# Mutating a nanobody against a DUF4157 domain-containing protein

Target, a DUF4157 domain-containing protein from Candidatus Woesebacteria: MQIPSNVRVKKFPWTILPILSKYSAHAIYPNVYLPRNIYEDLLTKQPNSKNVSILVHEQTHIERQKQLGWLLWGFKYCFIGRFRLNEELEAIKSSMKYLKSKGKYWDTEKSAKSLSGYLYLWCVDFKTAKAKLEKAWSEA

Starting nanobody, numbered sequentially rather than by an antibody scheme: QVQLQESGGGLVQPGGSLRLSCAASGDTGSLLFAGWYRQSPGKQRELVATIIFVGNADHVYSVKGRFTISRENAKNAWYLQMNSLKPEDTGVYYCHAFNAGGRDSWGQGTQVTVSS

Co-folded model of the target and the binder:
């Protein structure tokens, strides 16, 4: 597919920071930063639906950062666990909607482990994360 | 808010083709993806095709069987090219868009009838 102009490949120094790992996507208004392998897949004629859903996830963050202001959004995301959880759930819901529209499934177990782990600074326990994700998937 | 307007429906013989169009107006800058749904007589509304709508891509298209979905960035519009139409493709076709605020937008629907 043609890549939106606000999408970038993650490069040094972003690839050396633990939170900004070269294997994960992130959004800093106005740009989305993707791992090279995901970016290259998106350039193909038939990109993997999961990688497209990652783009949808990050673009959701971009729009919400635009609405709140990226400095305030970033501050709340870094320091307020409930805000981080809510923002990730909104972005995940957008990805879920896209994947369901493609006839795909969402692995709620895997995403609950990720959301309740170190990558999101333990903003939610596993049981609560799984319940919220299962509800979100059923409603997608 | 985003308003959607369909066009291009009508009566066609089996084996024929139609091109449906959807034009978006209003707050279109937040669109994430768009597509087409259809509702056949006696059935629930079902997804036909989806296309990504984020960014400044010129033309993006996807093929799903006999149908091709495409978009035109400059016009905030997307299209469903339906080829080799069969009587079971008869129904009301709705354009759909999903935005970053988590909201769905729907058109009013356009009738497609495939009959000899």
């Amino acid at each position: 597919m043609q890549i939106p102009s606000n999408v970038r490949v993650k490069k040094f120094p972003w690839t050396i920071l633990p939170i900004l790992s070269k294997y994960s996507a992130h959004a800093i208004y106005p740009n989305v930063y993707l791992p090279r392998n995901i970016y290259e897949d998106l350039l193909t004629k038939q990109p993997n639906s999961k990688n497209v859903s990652i783009l949808v996830h990050e673009q959701t963050h971009i729009e919400r950062q635009k609405q709140l202001g990226w400095l305030l959004w970033g501050f709340k995301y870094c320091f307020i666990g409930r805000f981080r959880l809510n923002e990730e759930l909104e972005a995940i819901k957008s990805s879920m909607k896209y994947l369901k529209s493609k006839g795909k499934y969402w692995d709620t177990e895997k995403s609950a482990k990720s959301l309740s782990g170190y990558l999101y600074l333990w903003c939610v326990d596993f049981k609560t994360a799984k319940a919220k994700l299962e509800k979100a998937w059923s409603e997608a | 808010q985003v308003q959607l307007q369909e066009s291009g429906g009508g009566l066609v013989q089996p084996g024929g083709s139609l091109r449906l169009s959807c034009a978006a107006s209003g707050d279109t800058g937040s669109l994430l993806f768009a597509g087409w749904y259809r509702q056949s007589p006696g059935k629930q509304r079902e997804l036909v095709a989806t296309i990504i709508f984020v960014g400044n891509a010129d033309h993006v298209y996807s093929v799903k069987g006999r149908f091709t979905i495409s978009r035109e960035n400059a016009k905030n519009a997307w299209y469903l090219q339906m080829n080799s139409l069969k009587p079971e493709d008869t129904g009301v076709y709705y354009c759909h868009a999903f935005n970053a605020g988590g909201r769905d937008s729907w058109g009013q629907g356009t009738q497609v009838t495939v009959s000899s």

All structures, and every judgment of whether binding rose, fell or held, were computed rather than measured.

1. With N56G, predicted binding to the target moved neither up nor down. N56, in the binder's CDR2, had no stable contact, whereas the glycine formed a backbone-to-backbone hydrogen bond with target Q2. That brought no clear advantage, and the starting design remained the current lead.

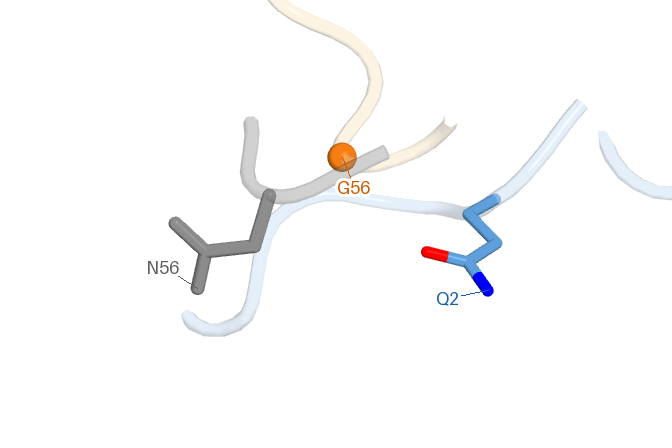
N56G beside target Q2, with the old binder overlaid on the new pose; close-ups show old side chains in gray, new ones in orange and target residues in blue. The close-ups each come from a single predicted structure, whose polar contacts are dashed; the text follows the consensus of the predictions, so the two can differ.

2. The F33Y/G55M/H59N mutant was predicted to lose much of its affinity. F33, in CDR1, had packed against target V56, K97 and Y98, while G55 and H59 in CDR2 only grazed target P4 and Q2, respectively. The mutant could not be placed reliably on the target, and no single mutation could be blamed.

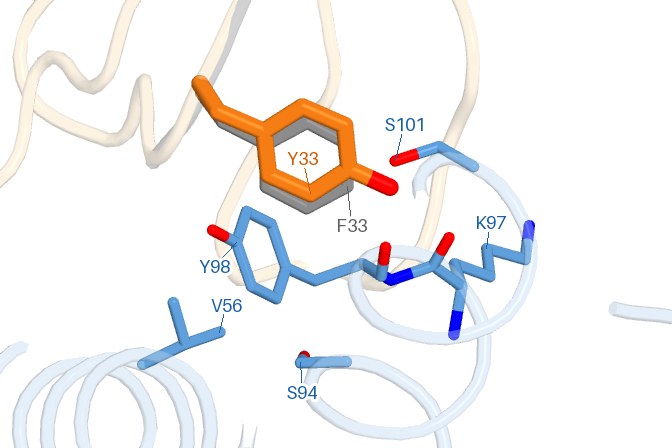
F33Y with target V56, S94, K97, Y98 and S101.

3. The outcome of F33I was a large predicted loss of binding, again without a dependable pose. Isoleucine is hydrophobic too, but branched and smaller, so the patch formed by target V56, K97 and Y98 probably needed the flat phenyl ring.

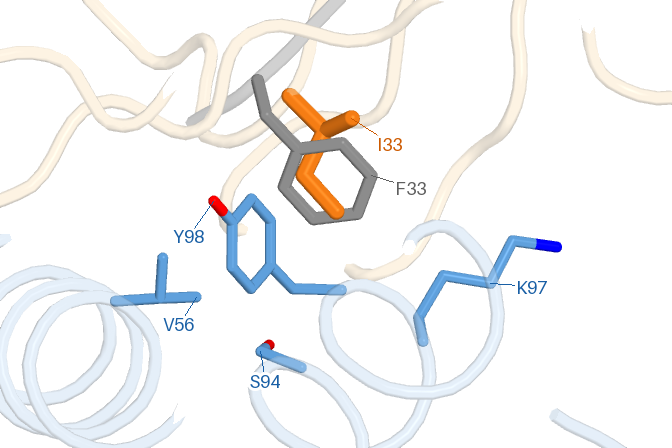
F33I overlaid on the earlier design's pose, with target V56, S94, K97 and Y98.

4. For D104Y, predicted binding went sharply downward. D104, in CDR3, had formed a salt bridge with target K97, and the mutant had no trustworthy pose. Losing the negative charge, adding a bulky ring, or both could have been responsible.

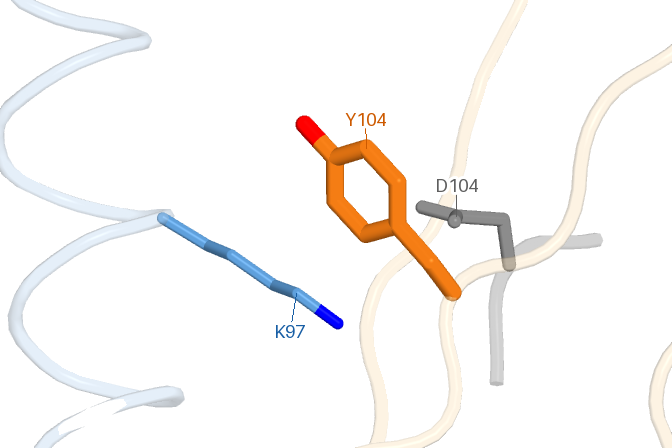
D104Y with target K97.

5. The S30G/F33Y/A57V mutant was expected to bind far more weakly, and no convincing complex emerged. S30 had only brushed target E63, and A57 target Q2. Suspicion thus fell on F33Y, shared with mutant 2, whose hydroxyl may have suited the largely nonpolar patch poorly, although it was never tested alone.

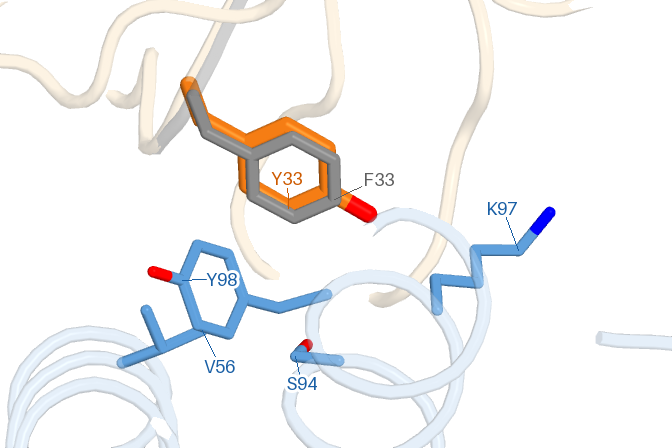
F33Y with target V56, S94, K97 and Y98.

6. F53L resulted in a predicted gain in binding. Neither side chain held a steady contact from this CDR2 position, so direct contacts did not explain the gain. Elsewhere, binder T50 gained a hydrogen bond involving the backbone with target K102, and binder A57 packed against target Q2, perhaps because the loop had settled differently. This mutant became the current lead.

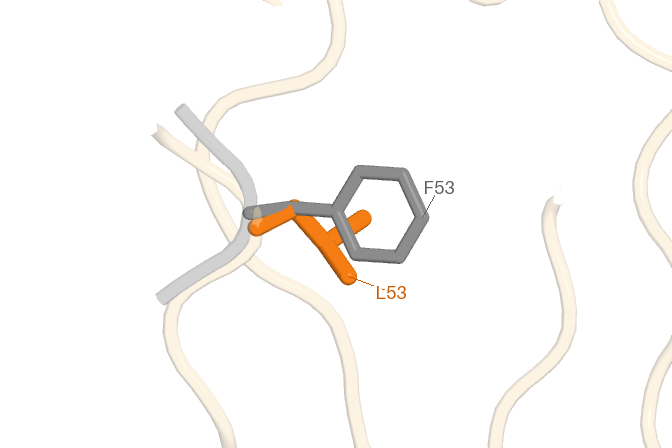
F53L, with no target residue near enough to be drawn.

7. With F98Y and G101R, both in CDR3, predicted binding moved upward. The tyrosine packed against target S94 and K97 as the phenylalanine had. G101 had made no lasting contact, but the arginine lay against target E63 and Q67 and formed a salt bridge with E63. Binder A57 also gained a backbone hydrogen bond to target Q2. The charge pairing was a plausible cause, though not isolated, and both mutations were carried forward.

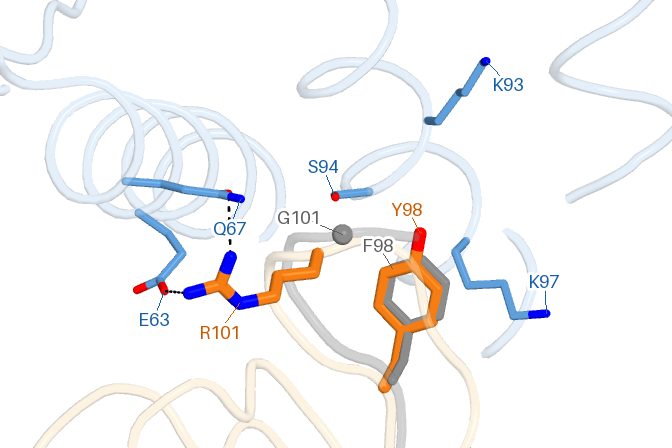
F98Y and G101R with target E63, Q67, K93, S94 and K97.

8. The N56G/A57T/G102T mutant was predicted to gain affinity. Position 56 still only skimmed target Q2, and T57 hydrogen-bonded to Q2 in place of alanine's packing and backbone bond. Position 102 stayed without a stable contact, yet CDR3 shifted: A100 moved from target E63 to T60, and R103 gained a salt bridge with target E90 and packing against K93. The contributions could not be separated, and all three mutations entered the current lead.

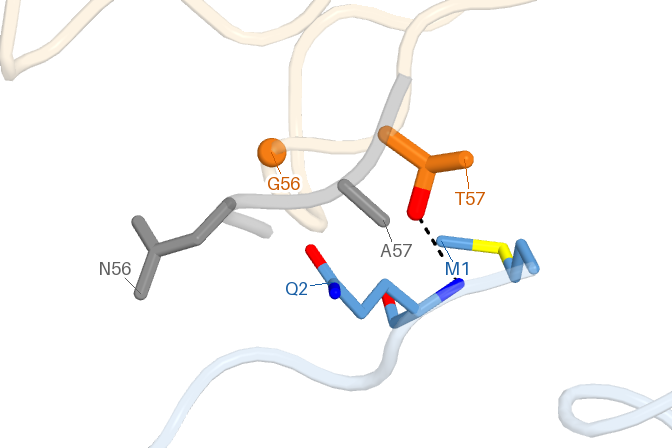
A57T and N56G with target M1 and Q2.

9. The outcome of F33L with R103P was a steep fall in predicted binding. Of the ring's partners, target V56, K97 and Y98, leucine kept only Y98. R103 had formed a salt bridge with target E90, hydrogen-bonded to the E90 backbone and to S94, and packed against K93; proline retained none of this. Either loss might have outweighed the contacts gained elsewhere.

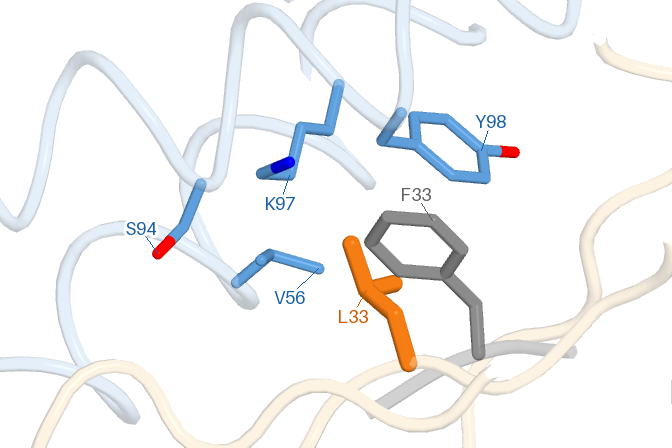
F33L with target V56, S94, K97 and Y98.

10. For F33Y, T50I and R103S together, predicted binding pointed strongly downward, and no reliable pose was found. Besides altering the F33 ring, the mutant removed the T50 hydroxyl, which had a hydrogen-bonding partner in target S101, and the arginine that paired with target E90. Any of these could have mattered.

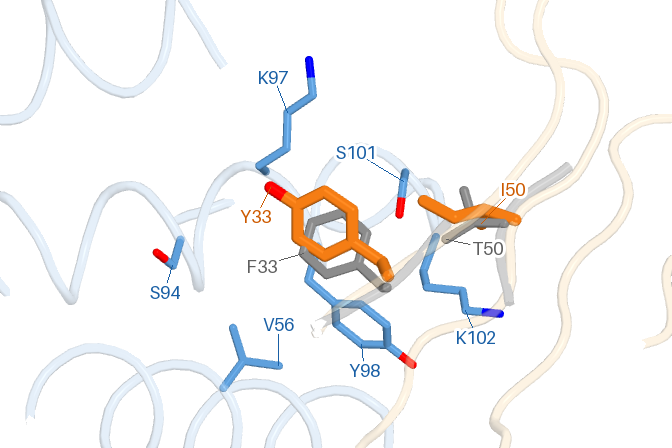
F33Y and T50I overlaid on the earlier design's pose, with target V56, S94, K97, Y98, S101 and K102.

11. The V54T/G56I/R103G mutant was predicted to lose a great deal of affinity. V54 had packed against target P4 and Q59, and threonine kept only P4. I56 reached target L42, but G103 gave up all of the arginine's contacts. A new salt bridge between binder D58 and target K102 evidently did not compensate. As in mutants 9 and 10, R103 was suspect but had not been changed alone.

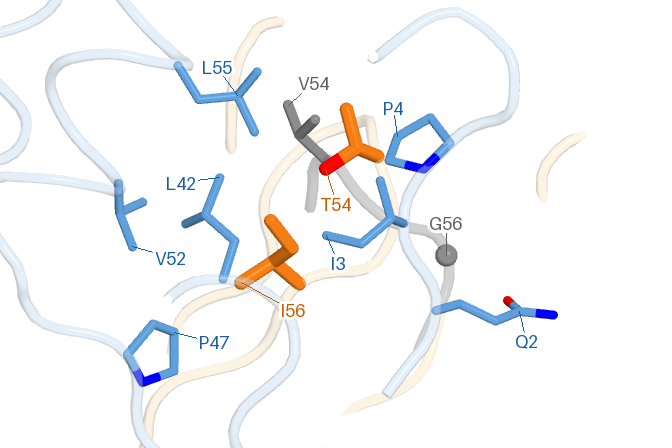
V54T and G56I with target Q2, I3, P4, L42, P47, V52 and L55.

12. L31F, V54T and N99S yielded a predicted gain in binding. Positions 31 and 99 had no steady contact before or after. T54 traded valine's packing on target P4 and Q59 for packing on I3 and a backbone-to-backbone hydrogen bond with Q2. Binder T50 switched its hydrogen bond from target S101 to K102, while binder I52 gained target P47 and binder L32 gained target V56. CDR2 seemed to have reseated against the target's N-terminus, though no one mutation could be credited. This mutant became the current lead.

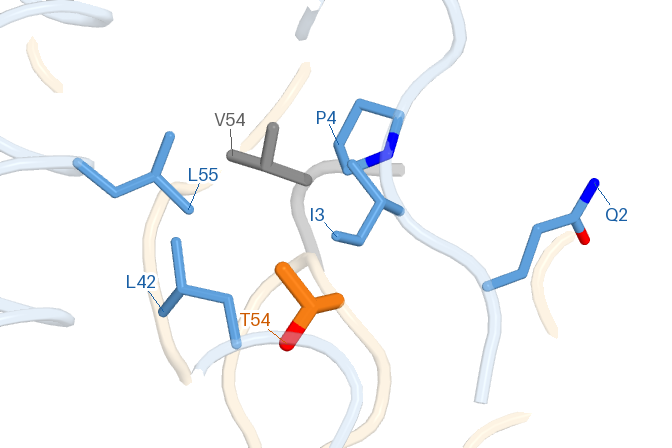
V54T with target Q2, I3, P4, L42 and L55, the old binder overlaid on the new pose.

13. With G56D, predicted binding went downward. Glycine had lightly touched target M1, T44, K45 and P47. Aspartate packed against M1 and P47, but binder T50, I52 and T54 lost their contacts with target K102, P47 and I3, respectively. The added side chain probably pushed the loop out of place.

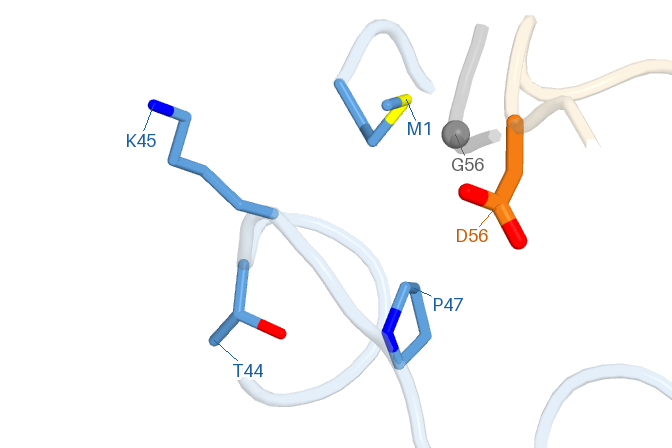
G56D with target M1, T44, K45 and P47.

14. The A100H mutant was expected to lose affinity. Histidine kept alanine's packing against target T60 and E63 and added R64. However, binder R103 now lay near the like-charged target K93, and CDR2 lost contacts with target P47, L55 and K102. The larger side chain may have tilted the whole binder.

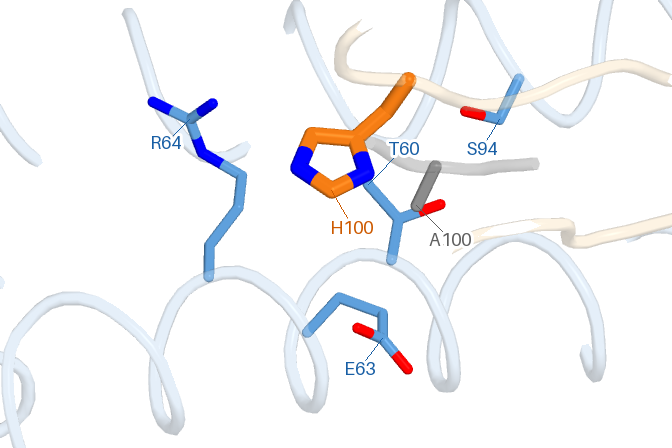
A100H with target T60, E63, R64 and S94.

15. The outcome of R101K with D104L was a large predicted loss of binding. Lysine, although still positive, only packed against target E63, without arginine's salt bridge or its contact with Q67. Leucine packed against target K97 but could not pair with its charge. Binder R103 also approached the positive target R64. Packing alone apparently could not replace the salt bridges.

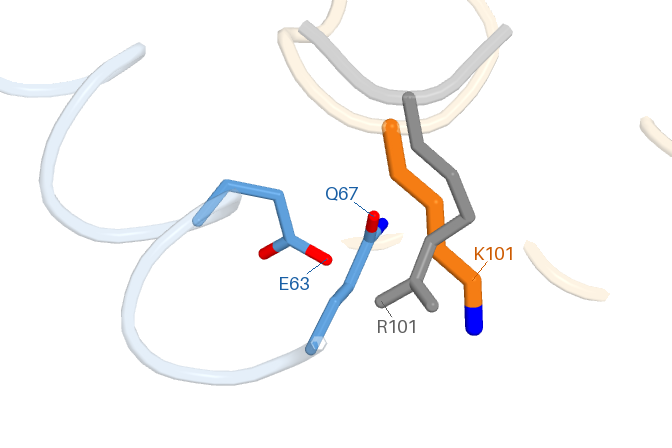
R101K with target E63 and Q67.

16. For T50R with Y98R, predicted binding turned sharply downward. R50 exchanged threonine's hydrogen bond to target K102 for one to S101 and packed against target Y98. Binder R98 still packed against target K97 and now hydrogen-bonded to S94, but binder L32, I52 and T54 all lost contacts. Two long, positive side chains probably sat poorly beside a lysine-rich helix.

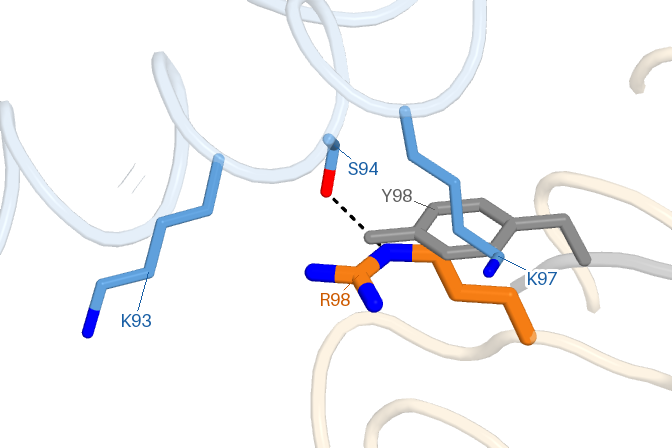
Y98R with target K93, S94 and K97.

17. The L53I/Y98N mutant was predicted to have much lower affinity. Isoleucine preserved the packing that binder L53 had by then acquired against target P4 and L55, although binder I52 lost target P47 and binder T57 moved its backbone bond from target K45 to Q46. Asparagine scarcely reached target K97, where tyrosine had covered both S94 and K97. The missing ring was the likelier, but unproven, cause.

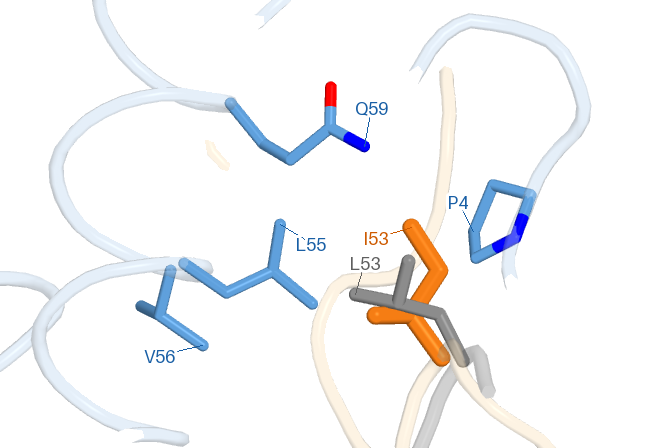
L53I with target P4, L55, V56 and Q59.

18. G56I led to a predicted loss of binding. Isoleucine packed against target M1, L42 and P47, yet binder L32, T50 and I52 lost their contacts with target V56, K102 and P47, respectively. Since aspartate had behaved similarly, the problem was probably bulk rather than polarity.

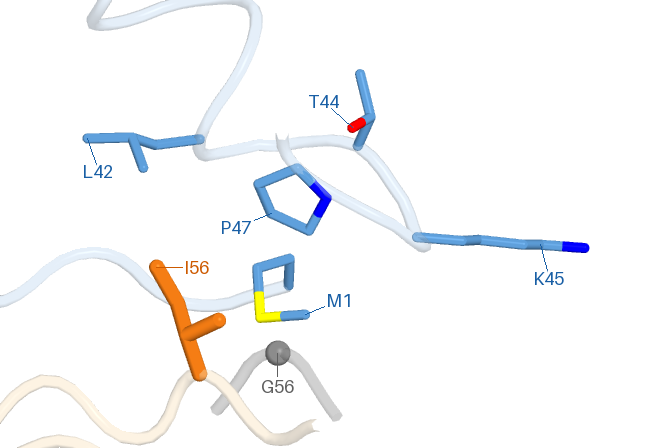
G56I with target M1, L42, T44, K45 and P47.

Mutant 12 was the best design overall, with a confidently modelled interface and much stronger predicted binding than the start. It carried L31F, F53L, V54T, N56G, A57T, F98Y, N99S, G101R and G102T.

Final sequence: QVQLQESGGGLVQPGGSLRLSCAASGDTGSFLFAGWYRQSPGKQRELVATIILTGGTDHVYSVKGRFTISRENAKNAWYLQMNSLKPEDTGVYYCHAYSARTRDSWGQGTQVTVSS

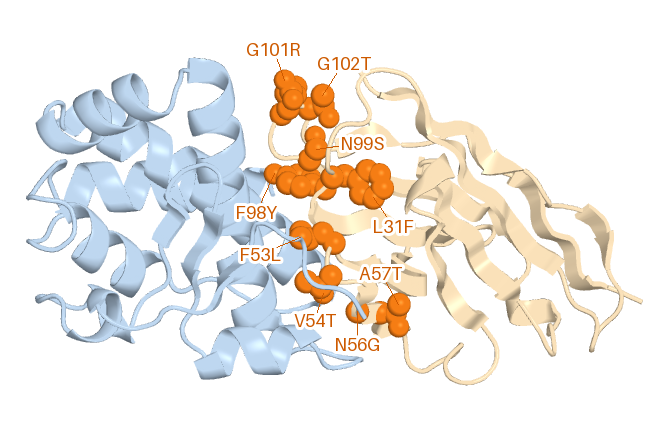
The whole final complex, with the target in pale blue, the binder in pale orange and side chains that differ from the start as orange spheres.

Against the target's helices, the predictions favored aromatic packing flanked by complementary charges. They preferred phenylalanine at binder position 33, against target K97 and Y98, and a ring at binder position 98, against target S94 and K97. In CDR3 they favored R101 for target E63, R103 for target E90 and D104 for target K97, with a small A100 against target T60 and E63. Of these preferences, only those at 33, 100 and 104 were tested by single mutations.

Toward the target's N-terminus and nearby loop, the predictions favored a close-fitting CDR2. The best arrangement had hydrophobic I52 and L53 against target P47, V52, P4 and L55, backbone hydrogen bonds from T54 and T57 to target Q2 and K45, and T50 and D58 paired with target K102. The changes to avoid were replacing F33, giving up the salt bridges, and adding bulk at 100 or, once the loop was seated, at 56, where new local contacts came at the expense of others across the interface.